User: The target is the Srp40 C-terminal domain-containing protein from Penicillium.

Target sequence: MPKKGTNNEAMKAQTAARKAQQAAAGQPHWYTNNTVLTREENKISQATVQNQLREAPGPNQTTKTGYPHKYYNEDLGPDGRPLFRVRTNSSTTSYREYPVMSTGNTYNFDKKPKARPGPFRAITNQNKTFKGVISHDGKDGNANAGFFHRATEHRT

Starting minibinder: LNPEDYDPLDYMTPEDMAEYRDLTNRYKLLRAIHPPAFNPFYDPETDQIGPPEDAERKYGAKYRSLSAEEALAVFAELERRRDELFQRVWRRVQ

Reply: All structures and binding outcomes here are computational estimates, and none has been measured.

User: What does the binder replacement P3E do?

Reply: Predicted binding is unchanged. The loop proline has no lasting target contact, and although glutamate hydrogen-bonds to target N89, that is not enough to displace the starting design as the incumbent.

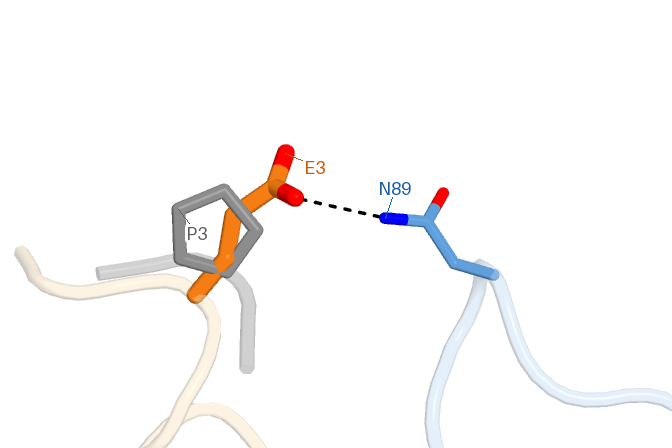
P3E near target N89, with the old side chain gray, the new one orange and target residues blue. Throughout, dashed lines are the polar contacts of just the one model drawn; the text goes by what most predictions agree on, which may be fewer bonds.

User: And E4N, next door?

Reply: The calculation has no preference. Glutamate only brushes target R87, while asparagine forms a hydrogen bond involving the backbone with target R85. The incumbent stays.

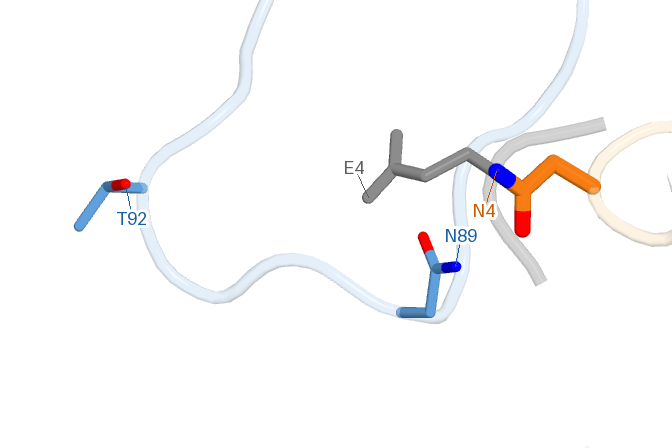
E4N with target N89 and T92.

User: What about D7N+R31L?

Reply: The modelled interaction gets weaker, so the pair is dropped. In binder helix 1, leucine still lies against target Y72 and E74 but cannot keep arginine's salt bridge to E74. In the loop, N7 gives up a negative charge near target R81 and R85. Binder L9 and R21 also lose hydrogen bonds. Either lost charge could be responsible.

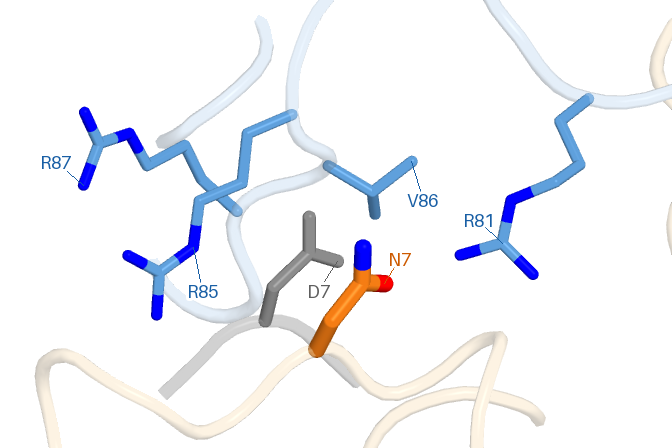
D7N with target R81, R85, V86 and R87.

User: How does F41G+T46D fare?

Reply: Predicted binding holds level, and the incumbent remains. In this binder loop, glycine loses the ring's packing against target K64, T65 and G66. Aspartate trades threonine's contact with target R116 for a salt bridge to K114 and hydrogen bonds to Y67, R121 and N144. Gain and loss may cancel.

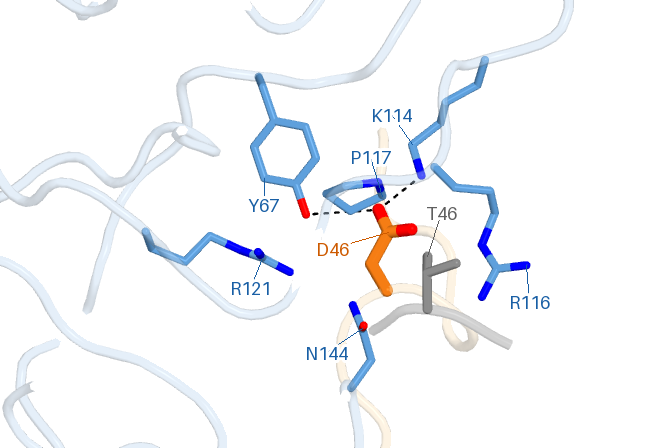
T46D with target Y67, K114, R116, P117, R121 and N144.

User: What happens with Y20L+P51N?

Reply: It is predicted to bind far worse and is discarded. Y20, in binder helix 1, normally rests against target P82, while loop residue P51 grazes target F147. The variant cannot be placed reliably, so its contacts are unknown. Losing either the aromatic ring or proline's rigidity might matter.

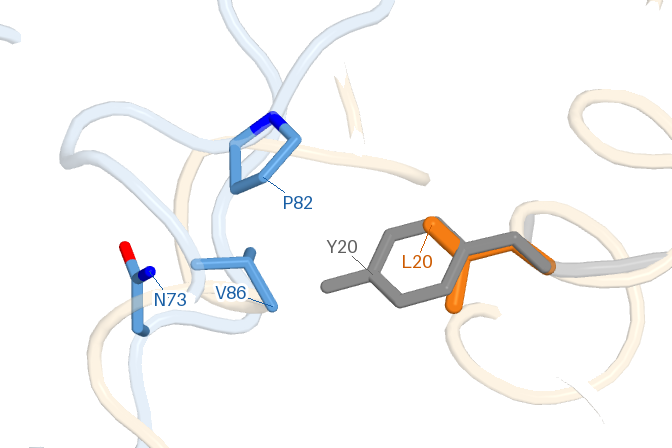
Y20L laid onto the earlier design's pose, with target N73, P82 and V86.

User: And Y11D+T46D?

Reply: The calculation rates it about equal to the incumbent, which stays. Binder loop position 11 loses its packing with target M11 and K12. D46 gains a hydrogen bond to target N144 and a salt bridge to R116, but binder E45 loses its own bridge to that arginine, so the charge pairing largely just moves.

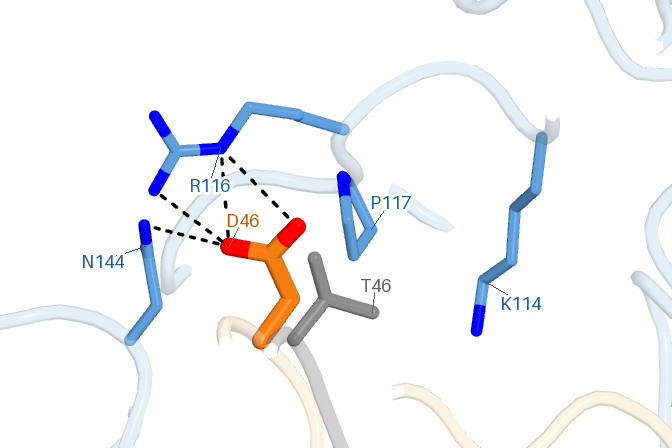
T46D with target K114, R116, P117 and N144.

User: What does K28H+T46D give?

Reply: Predicted binding is improved, making this the incumbent. In binder helix 1, lysine's salt bridge to target D75 gives way to a histidine that hydrogen-bonds to the E74 backbone and nestles against E74, D75 and F147. The compact ring may fit this patch better. D46 here keeps only threonine's contact with target P117. Neither replacement appears alone, so the credit is unassigned.

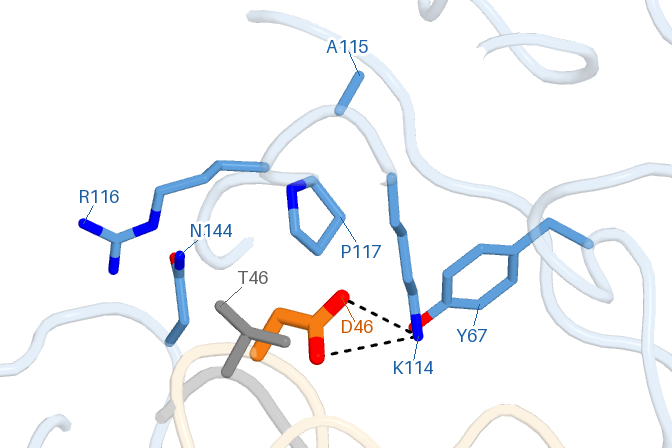
T46D with target Y67, K114, A115, R116, P117 and N144.

User: From there, E45D+Q94V?

Reply: The modelled interaction is about the same, so neither is kept. The shorter acid preserves binder loop position 45's backbone hydrogen bond with target N142, and valine at the binder's C-terminus loses only a glancing contact with target K4.

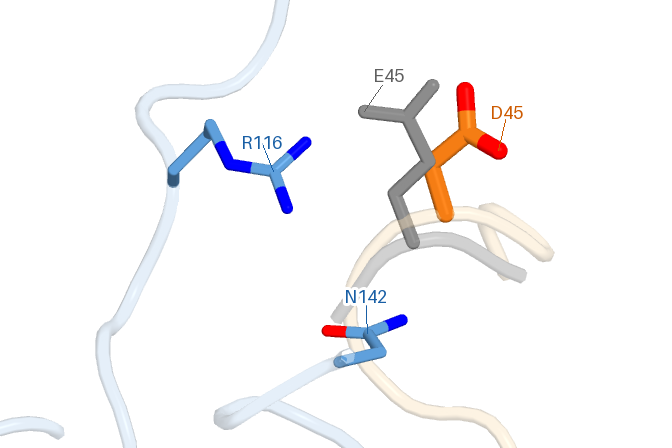
E45D with target R116 and N142.

User: What about E79R?

Reply: It is computed to be strongly unfavorable and is set aside. E79, in binder helix 3, has no persistent target contact. Arginine forms a salt bridge to target E74, while binder R31 loses its packing there and binder T24 gains contact with target L76. The two arginines may compete, though the contacts hardly explain so large a drop.

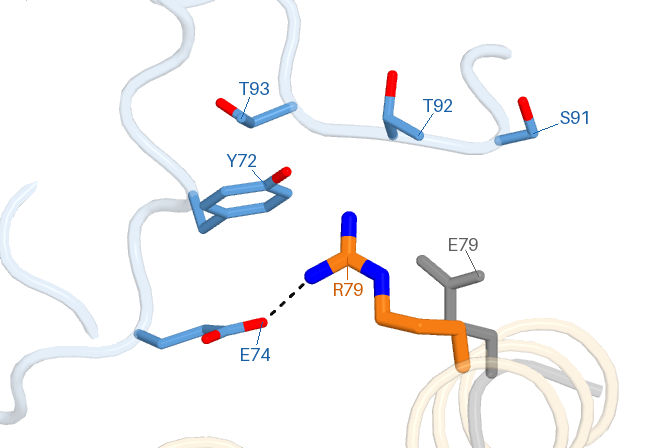
E79R with target Y72, E74, S91, T92 and T93.

User: How about L9P+N39Y+P51K, all in binder loops?

Reply: The modelled interaction gets stronger, and the trio is carried forward. P9 retains leucine's contacts with target P82 and V86 and adds a backbone hydrogen bond to R81. Nearby, binder D7 exchanges a salt bridge to R81 for contact with target R85 and a hydrogen bond to the V86 backbone. Y39 settles against target H69, which asparagine only skims, while position 51 stays peripheral. A stiffer loop and a broader aromatic surface are both plausible contributors.

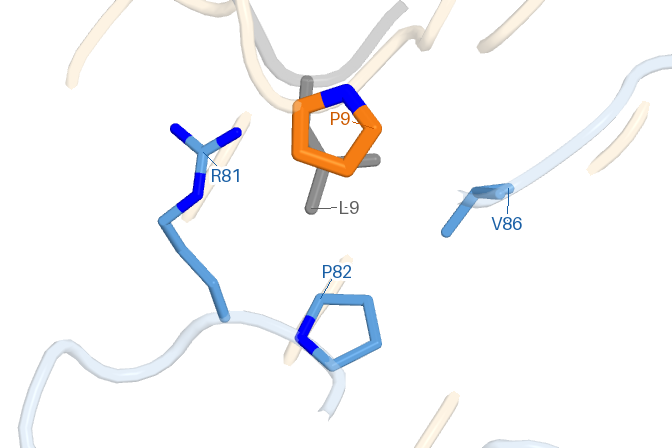
L9P with target R81, P82 and V86.

User: And D7K+Y39F+F41W?

Reply: Predicted binding is sharply reduced, with no trustworthy pose, and the incumbent stands. Among these binder loop residues, D7 lies against target R85, Y39 against H69, and F41 against K64 through G66. Lysine might be repelled by the target's arginines, tryptophan might be too bulky, or the tyrosine hydroxyl might be missed. This step cannot separate them.

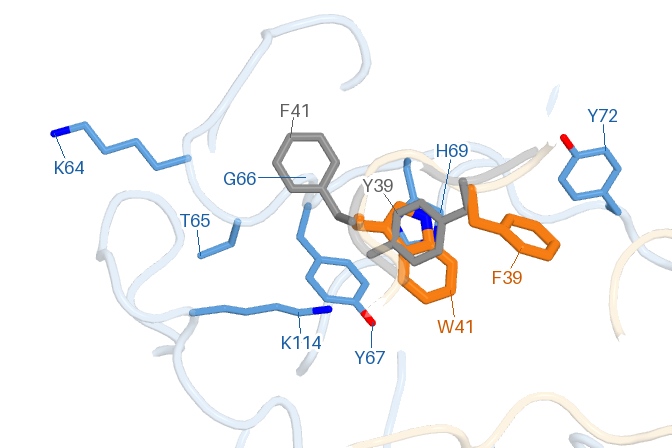
F41W and Y39F laid onto the earlier design's pose, with target K64, T65, G66, Y67, H69, Y72 and K114.

User: What does Y27A do?

Reply: It is favored by the calculation and becomes the incumbent. Tyrosine in binder helix 1 presses against target E74, which alanine scarcely reaches. However, binder F75 and R82 now meet E74, and binder F38 gains a backbone hydrogen bond with target Y72. Removing the ring seems to let other residues close in.

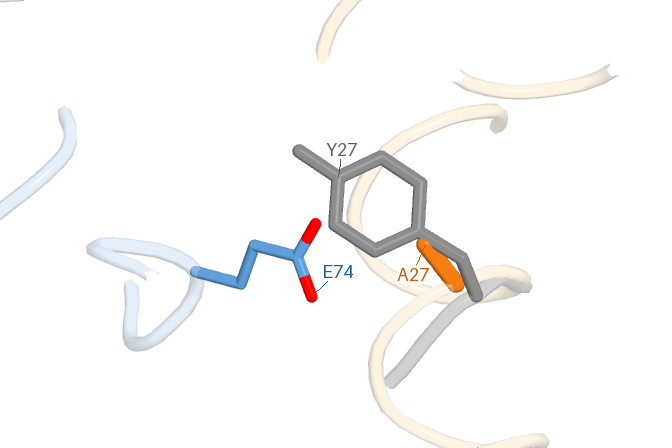
Y27A with target E74.

User: What about Y20R+R31K+F38Y?

Reply: This variant is predicted to bind much worse and is not kept. In binder helix 1, R20 still meets target P82, and K31 keeps the salt bridge to target E74 but not the packing against it. Loop residue Y38 loses phenylalanine's close contact and backbone hydrogen bond with target Y72. Binder P8, R21 and T24 also lose contacts, suggesting that these mostly conservative replacements together loosen the fit.

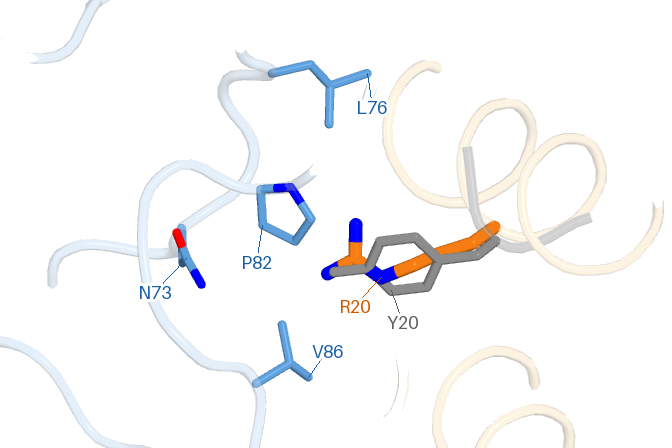
Y20R with target N73, L76, P82 and V86.

User: And the charge reversal E45K?

Reply: Predicted binding is essentially unchanged, leaving the incumbent in place. The backbone hydrogen bond with target N142 fades to a faint touch, so this binder loop position appears to contribute little.

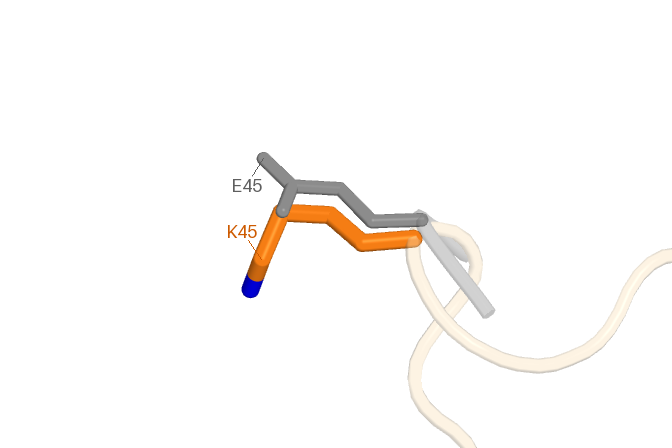
E45K, with no target residue close enough to be drawn.

User: How does F41G+Q48P+K51V do?

Reply: The calculation finds it neutral, so it is not adopted. In the binder loop, G41 again sheds the packing against target K64 through G66. Proline lacks an amide hydrogen, and P48 loses glutamine's backbone bond to target N144 while keeping the one to G146. V51, like lysine, only grazes target F147. The contacts do not explain why the losses cost so little.

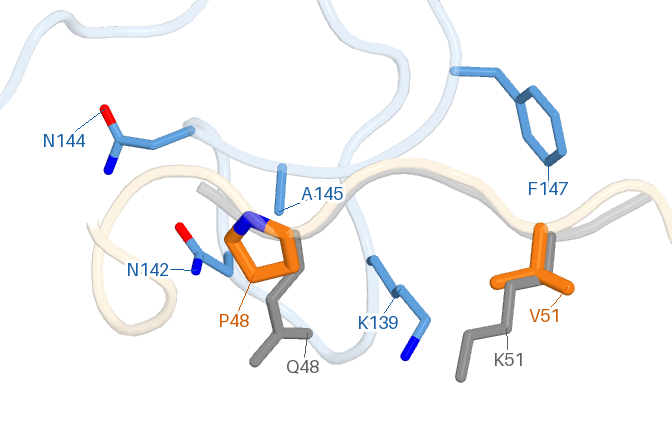
Q48P and K51V with target K139, N142, N144, A145 and F147.

User: Which design is best overall?

Reply: The incumbent, carrying L9P+Y27A+K28H+N39Y+T46D+P51K, is predicted to bind far better than the start, with a confidently modelled interface.

Its sequence: LNPEDYDPPDYMTPEDMAEYRDLTNRAHLLRAIHPPAFYPFYDPEDDQIGKPEDAERKYGAKYRSLSAEEALAVFAELERRRDELFQRVWRRVQ

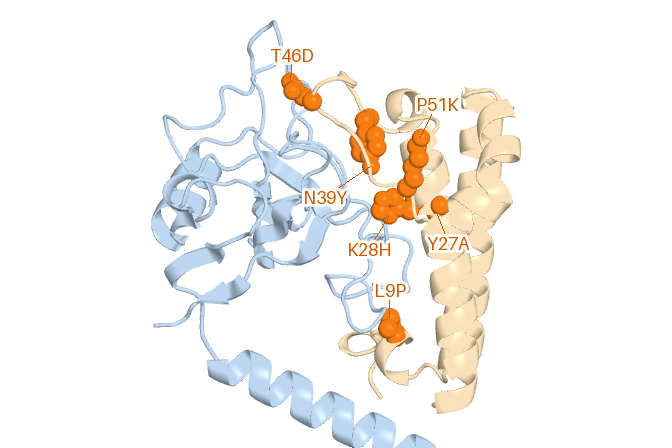
The final complex, with the target pale blue, the binder pale orange and side chains differing from the start as orange spheres.

User: What does this target want from a binder?

Reply: The predictions favor a close fit around target Y72 and E74, made by binder H28, R31, F38, F75 and R82, with a small side chain at 27 leaving room. They also favor designs with binder P8, P9 and Y20 against target P82 and V86, and Y39 against target H69.

The target's basic loops and helix are met by acids: binder D7 and D10 pair with R81, D10 with R18, D46 with R116, and D47 with K114. Many of these preferences are inferred from contacts or combined replacements, whereas Y27A is favored on its own.

The calculation disfavors arginine at binder position 79, as well as the combinations that replace D7, Y20 or R31. Binder positions 3, 4 and 45 look tolerant, and an extra hydrogen bond or salt bridge does not by itself ensure better predicted binding.